Shaping a nanobody against a Solirubrobacter anti-sigma factor antagonist

The nanobody covers a mostly helical surface of its target, an anti-sigma factor antagonist from Solirubrobacter. Leucine, valine and alanine side chains lie along these helices, interspersed with polar and charged residues and bordered by loops. All structures and binding outcomes here are computed predictions, and none has been measured.

The target sequence is: MKPPVFEIESREADGTVLLALSGELDLAGAPELDAALSSVREAGKGLTIDLSELDFIDSSGLGVLVRFHNAAGTAGYEYSVIAGPPPVHRAFVLSGLDQALPFAARS

The starting nanobody is: QVQLQESGGGLVQAGGSLRLSCKASGITVSDYVVTWYRQAPGKERELVALIDDDDDTFTVDSVKGRFTISRDNVQNTVYLEMNNLKPEDTAVYYCNAVNLKANIQYWGQGTQVTVSS

Numbering runs sequentially along each chain, without an antibody numbering scheme. The binder's three variable loops, CDR1, CDR2 and CDR3, all meet the target, as does part of its framework. Each variant is built from and compared with the working design, the best one so far.

We begin in the binder's CDR2 with Leu50 to Ile and Phe58 to Tyr. Leu50 rests against target Leu97, and Phe58 against target Val66, His69, Leu97 and Ala100. The modelled interaction is about as strong as before, and the working design stays. Ile50 still meets Leu97, while Tyr58 keeps only His69 and Ala100. Binder Tyr37 loses a hydrogen bond to target Gly96, but binder Val33 and Leu47 add contacts, so gains and losses may cancel.

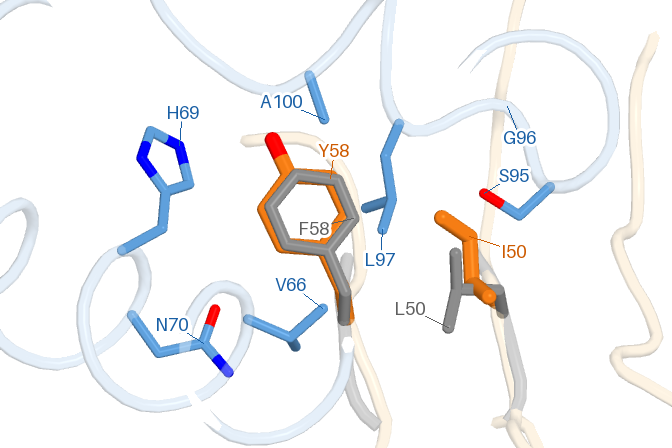
Leu50 to Ile and Phe58 to Tyr near target Val66, His69, Leu97 and Ala100, with old side chains gray, new ones orange and target residues blue. The close-ups each come from a single predicted structure, whose polar contacts are dashed; only those that persist from model to model count as bonds in the text.

Next comes binder Asp56 to Gly, in CDR2. The aspartate lies against target Gly63 and Arg67 and forms a salt bridge with the arginine. By the model, this variant is less likely to bind, and it has no reliable placement on the target. Glycine leaves no side chain to cover this stretch of helix and makes the loop more flexible, either of which could be costly.

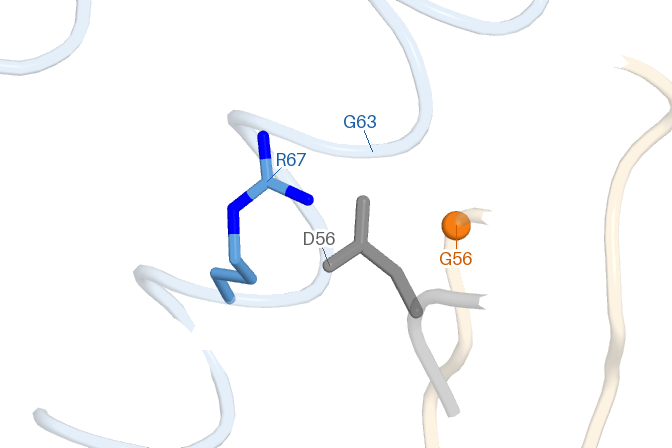
Asp56 to Gly, with target Gly63 and Arg67.

In CDR1, binder Thr35 to His replaces a residue that hydrogen-bonds to the backbone of target Ser95. The modelled interaction gets much weaker. No dependable pose emerges, but a plausible reason is that a histidine ring cannot fit where a small hydroxyl group approaches the target's main chain.

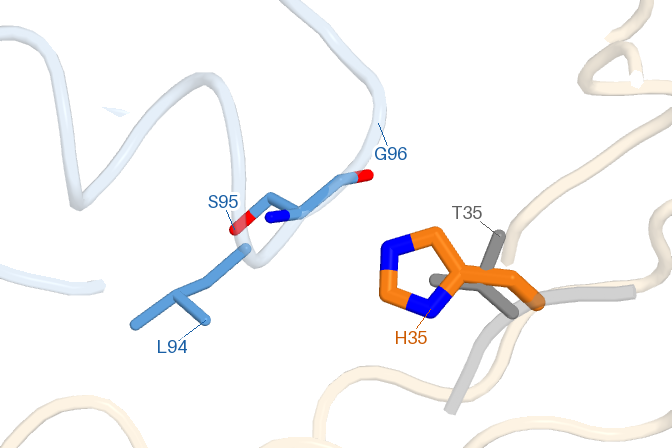
Thr35 to His, with target Leu94, Ser95 and Gly96.

Binder Lys101 to Arg changes a CDR3 residue that has no consistent contact with the target. The model makes this variant more likely to bind, and it becomes the working design. Arg101 lies against target Phe56 and Asp58 and forms a salt bridge with the aspartate. The charge is unchanged, so the benefit probably comes from arginine's flat guanidinium group, which can pair with a carboxylate while resting against an aromatic ring.

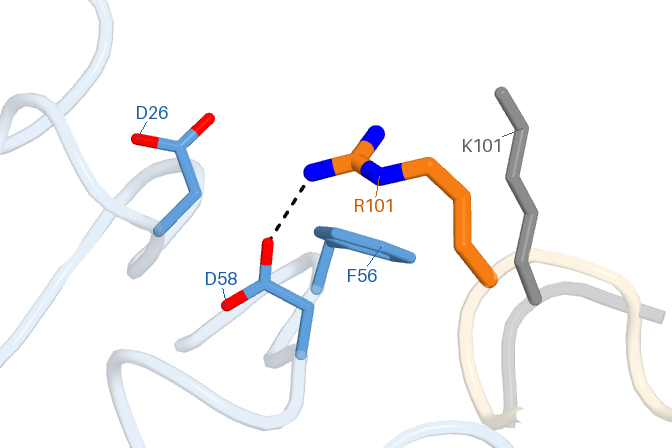
Lys101 to Arg, with target Asp26, Phe56 and Asp58.

Further along CDR3, binder Asn103 to Gly is paired with Gln105 to Asn. Asn103 hydrogen-bonds to target Arg90, and Gln105 only grazes target Leu94. Together the replacements weaken the modelled interaction. Gly103 bonds to Arg90 through its backbone and Asn105 settles against Leu94, while binder Leu100 loses touch with that leucine. The loop may have shifted, but this variant cannot separate the two effects.

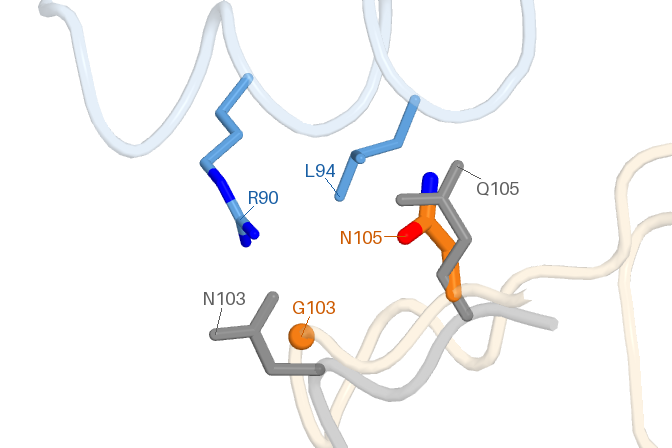
Asn103 to Gly and Gln105 to Asn, with target Arg90 and Leu94.

Binder Asp56 to Arg reverses the charge of the residue that touches target Arg67 and forms a salt bridge with it. The variant is far less likely to bind, by the model, which finds no convincing arrangement of the pair. Repulsion between the neighboring arginines is the likely cause.

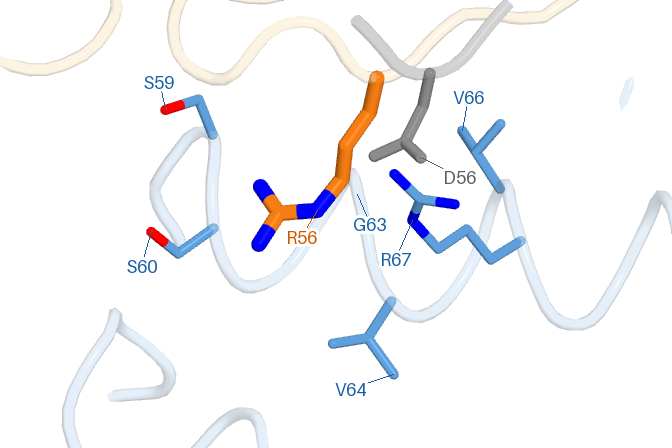
Asp56 to Arg, with target Ser59, Gly63, Val66 and Arg67.

Binder Leu100 to Lys alters a CDR3 side chain nestled among target Asp58, Ser59, Leu62, Ala91 and Leu94. Here the modelled interaction weakens sharply, and the binder's position becomes uncertain. Although Asp58 is nearby, much of this pocket is nonpolar. Burying a lysine's charge there probably costs more than a salt bridge could repay.

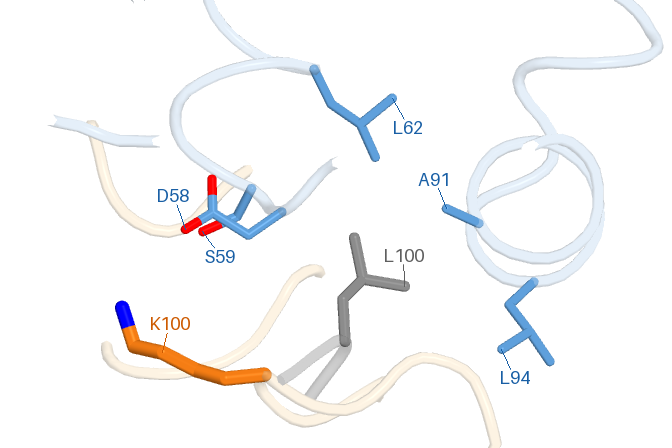
Leu100 to Lys, laid onto the earlier design's pose, with target Asp58, Ser59, Leu62, Ala91 and Leu94.

The next variant combines binder Leu50 to His with Val98 to Pro, in CDR3. Leu50 contacts target Leu97, and Val98 contacts target Leu94. Binding becomes much less likely, by the model, and no trustworthy pose is found. Histidine brings polarity to a hydrophobic contact, and proline constrains the backbone and removes its hydrogen-bond donor. Either or both could be responsible.

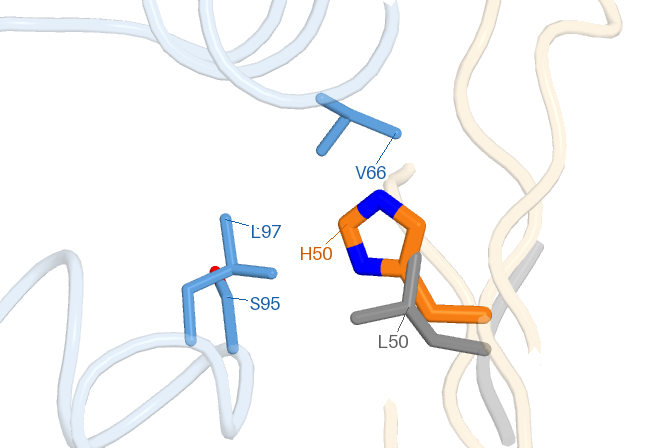
Leu50 to His, with target Val66, Ser95 and Leu97.

Binder Asp56 to Leu puts a nonpolar side chain in place of the one that touches and charge-pairs with target Arg67. The modelled interaction gets stronger, and the replacement joins Arg101 in the working design. Leu56 spreads across target Gly63, Val66 and Arg67. Binder Phe58 also gains contact with Val66, and binder Arg45 makes a backbone hydrogen bond to target Gln99.

The salt bridge is therefore dispensable in the model. A glycine leaves a helix surface exposed, and the stem of an arginine is largely nonpolar, so covering them with leucine seems worth more than pairing the charges.

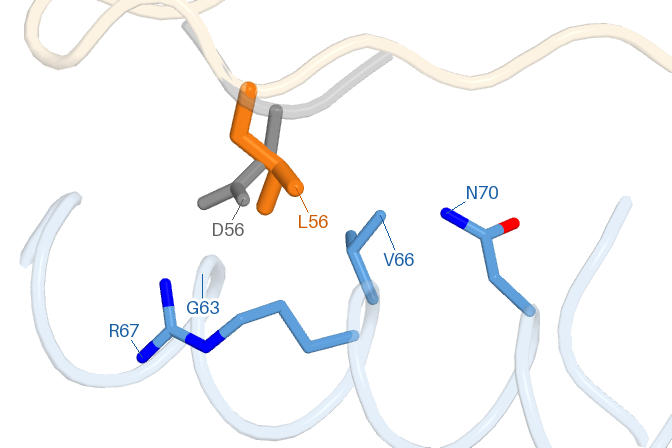
Asp56 to Leu, with target Gly63, Val66, Arg67 and Asn70.

Binder Phe58 to Leu now comes with Leu100 to Ile. Phe58 touches target Val66, His69 and Ala100, while Leu100 touches target Ser59, Leu62, Ala91 and Leu94. This variant is more likely to bind, by the model, and both replacements enter the working design. Leu58 keeps Val66 and Ala100, and Ile100 sits against target Asp58 and Leu62. Each has fewer partners than before, so the contacts do not explain the gain, and neither replacement can take the credit alone.

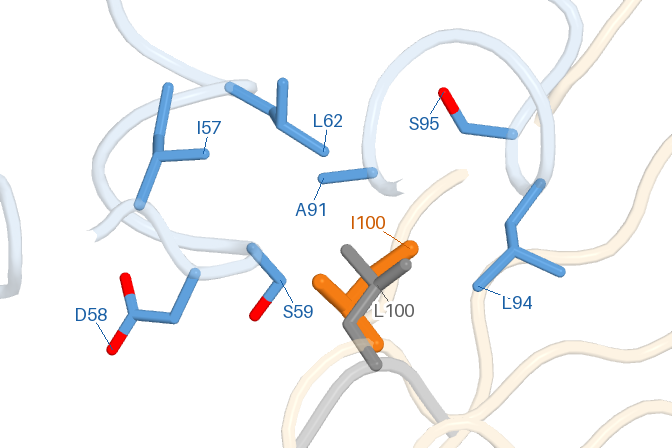
Leu100 to Ile, with target Asp58, Ser59, Leu62, Ala91 and Leu94.

Binder Thr57 to Lys, in CDR2, is tried with Val98 to Thr. Thr57 uses its backbone to hydrogen-bond to target Asn70, and Val98 leans on target Leu94. The result is a weaker modelled interaction. Lys57 preserves the backbone bond and Thr98 stays against Leu94, while both Thr98 and binder Gln105 gain hydrogen bonds to that leucine's backbone. The loss is not evident from these contacts, though new hydrogen bonds need not repay the cost of removing water from polar groups.

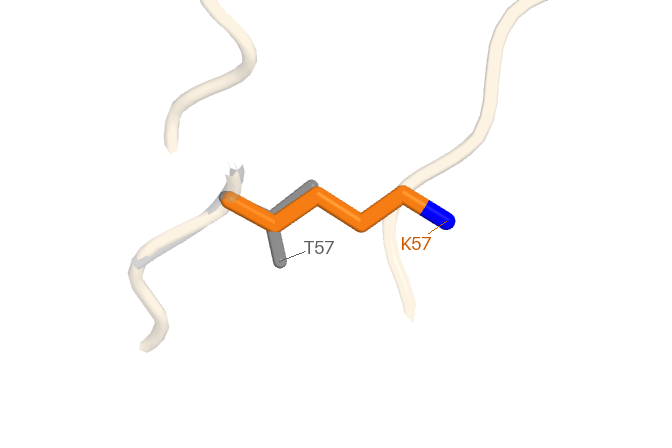
Thr57 to Lys, with no target residue close enough to be drawn.

Back in CDR1, binder Val33 to Pro changes a residue that just brushes target Ser95. The model rates binding as less likely. Pro33 makes no lasting contact with the target. Since so little direct contact is lost, the valine may matter more for supporting the binder's own local shape.

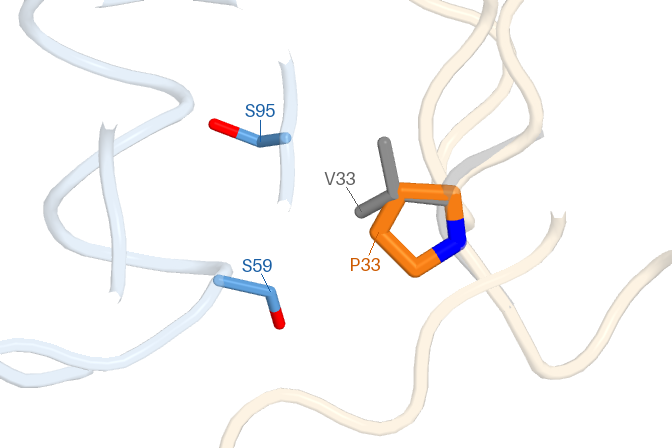
Val33 to Pro, with target Ser59 and Ser95.

Binder Ile100 to Trp enlarges the side chain that meets target Asp58 and Leu62. The modelled interaction becomes far weaker. Trp100 reaches target Ser59 and Leu62, and binder Leu47 picks up target Ala100. However, binder Asp53 loses its hydrogen bond to Ser59, and binder Arg101 leaves target Phe56. The ring is probably too large for the pocket and displaces its neighbors.

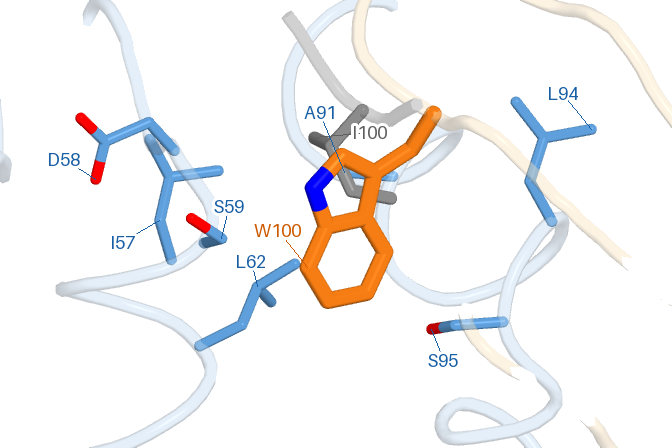
Ile100 to Trp, with target Asp58, Ser59, Leu62, Ala91 and Leu94.

With binder Leu50 to Pro, we return to the contact with target Leu97. This variant is less likely to bind, by the model. Pro50 only skims target Ser95 and Leu97. Binder Tyr37 no longer rests on target Gly96, and binder Asp53 loses its bond to target Ser59. Proline likely lacks the reach of leucine or isoleucine, and may distort the strand leading into CDR2.

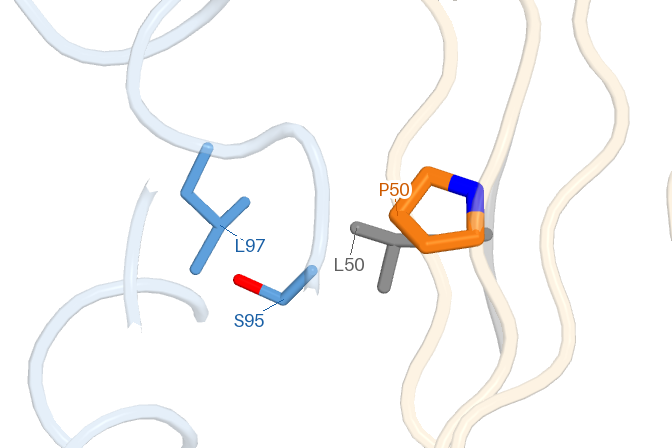
Leu50 to Pro, with target Ser95 and Leu97.

Binder Leu58 to Gln swaps the residue lying against target Val66 and Ala100 for a polar one of similar size. A large drop in the modelled interaction follows, with no well-defined pose. These nonpolar side chains offer an amide no hydrogen-bond partners, which may explain why the site accepts leucine and phenylalanine more readily.

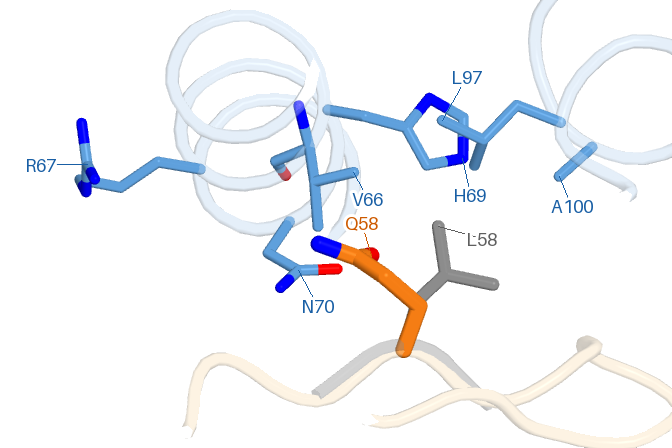
Leu58 to Gln, laid onto the earlier design's pose, with target Val66, His69, Leu97 and Ala100.

Binder Val33 to Glu introduces a charge where the valine lightly touches target Ser95. By the model, the variant is much less likely to bind. Glu33 is just as loosely in touch with Ser95, but binder Tyr37, Asp53 and Ile100 lose contacts with target Gly96, Ser59 and Asp58, respectively. A longer, charged side chain here seems to disturb how the whole binder sits.

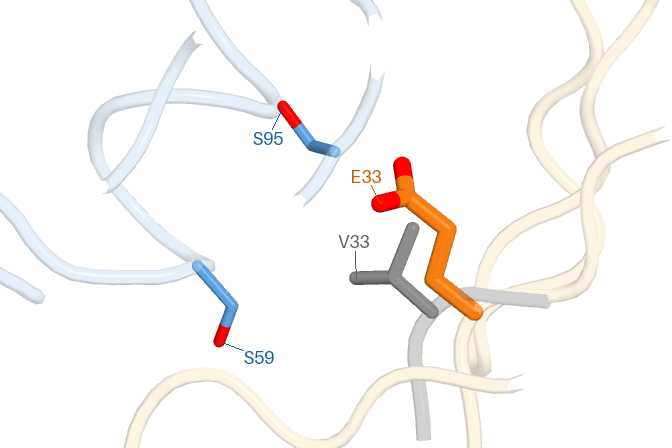
Val33 to Glu, with target Ser59 and Ser95.

Binder Val33 to Leu and Leu58 to Ile keep both positions hydrophobic. Val33 has marginal contact with target Ser95, and Leu58 sits on target Val66 and Ala100. The modelled interaction gets much weaker. Leu33 presses more fully against Ser95, Ile58 keeps the same partners, and binder Leu47 gains target Ala100. Yet binder Tyr37 comes off target Gly96, and binder Ile100 off target Asp58. Both losses also occur with Glu33, hinting at crowding at position 33, although Ile58 may contribute.

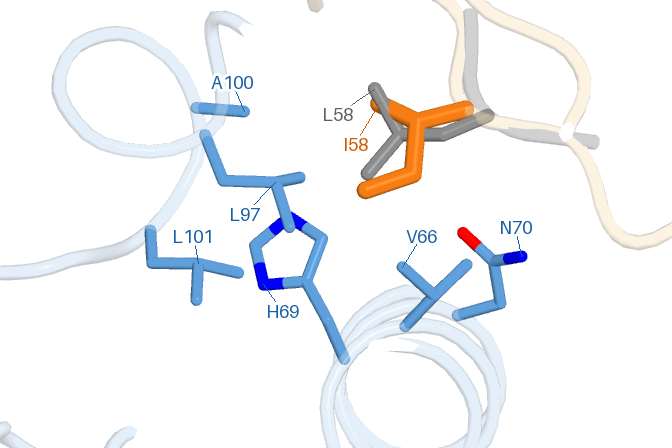
Leu58 to Ile, with target Val66, His69, Leu97 and Ala100.

Binder Asn103 to Gly is now made alone, removing a side chain that lies against target Arg90 and hydrogen-bonds to it. The variant is about as likely to bind as before, by the model, and is not carried forward. Gly103 only grazes target Arg90 and Leu94, so the hydrogen bond appears to add little. This casts suspicion on Gln105 to Asn in the earlier pair, though the working design has changed since then.

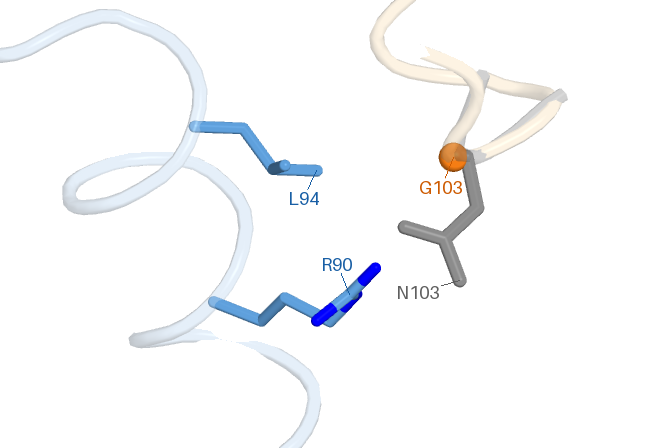
Asn103 to Gly, with target Arg90 and Leu94.

Binder Leu56 to Trp and Asn103 to Tyr introduce aromatic rings. Leu56 covers target Gly63, Val66 and Arg67, while Asn103 touches and hydrogen-bonds to target Arg90. Binding is far less likely, by the model. Trp56 retains only Arg67. Tyr103 lies against Arg90 and target Leu94 without the hydrogen bond, and binder Tyr37 slips off target Gly96. Excess bulk is a plausible cause, but it cannot be assigned to one ring.

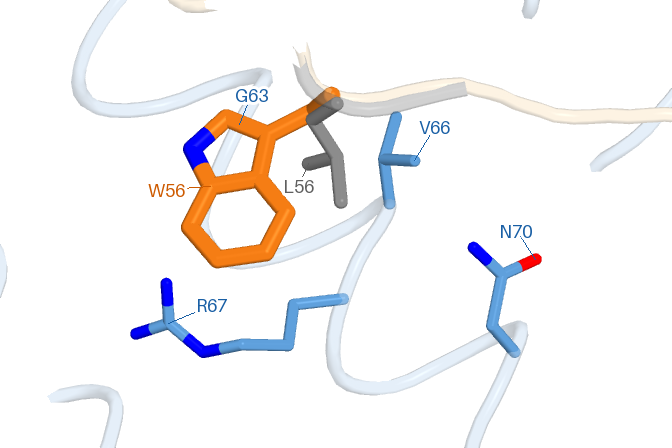
Leu56 to Trp, with target Gly63, Val66, Arg67 and Asn70.

The best design overall carries Asp56 to Leu, Phe58 to Leu, Leu100 to Ile and Lys101 to Arg. Its modelled interaction is far stronger than that of the starting nanobody, and its interface is predicted with confidence.

Its sequence is: QVQLQESGGGLVQAGGSLRLSCKASGITVSDYVVTWYRQAPGKERELVALIDDDDLTLTVDSVKGRFTISRDNVQNTVYLEMNNLKPEDTAVYYCNAVNIRANIQYWGQGTQVTVSS

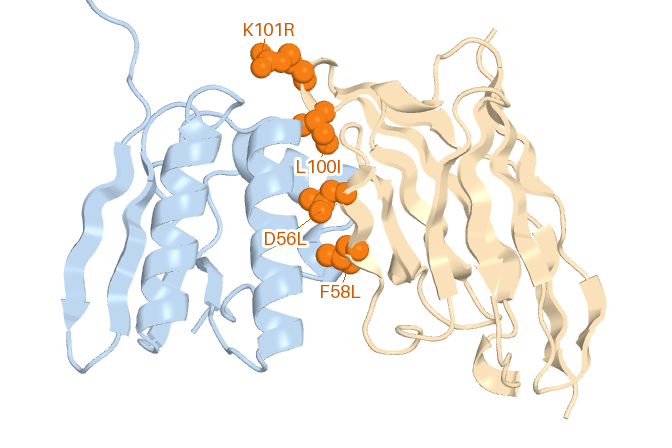
The whole final complex, with the target pale blue, the binder pale orange and the side chains that differ from the start shown as orange spheres.

Against this target, the predictions favor medium-sized hydrophobic side chains over the helices. Binder Leu56 covers target Gly63, Val66 and Arg67, binder Leu58 meets target Val66 and Ala100, and binder Ile100 fits beside target Leu62. Binder Leu50 and Val98 add nonpolar contacts with target Leu97 and Leu94. Charge is favored at binder position 101, where arginine engages target Phe56 and Asp58.

Around these, the favored design keeps hydrogen bonds from binder Thr35 and Tyr37 to the backbone of target Ser95 and Gly96. It also bonds binder Asp53 to target Ser59, and the backbone of binder Leu47 and Thr57 to target Gln99 and Asn70. Binder position 33 does best as valine despite its slight contact, whereas position 103 can do without a side chain.

On the binder, the predictions argue against positive charge or glycine at 56, lysine or tryptophan at 100, glutamine at 58, histidine at 35, glutamate at 33, and proline at 33 or 50. They favor side chains that fit this surface closely while leaving neighboring contacts in place.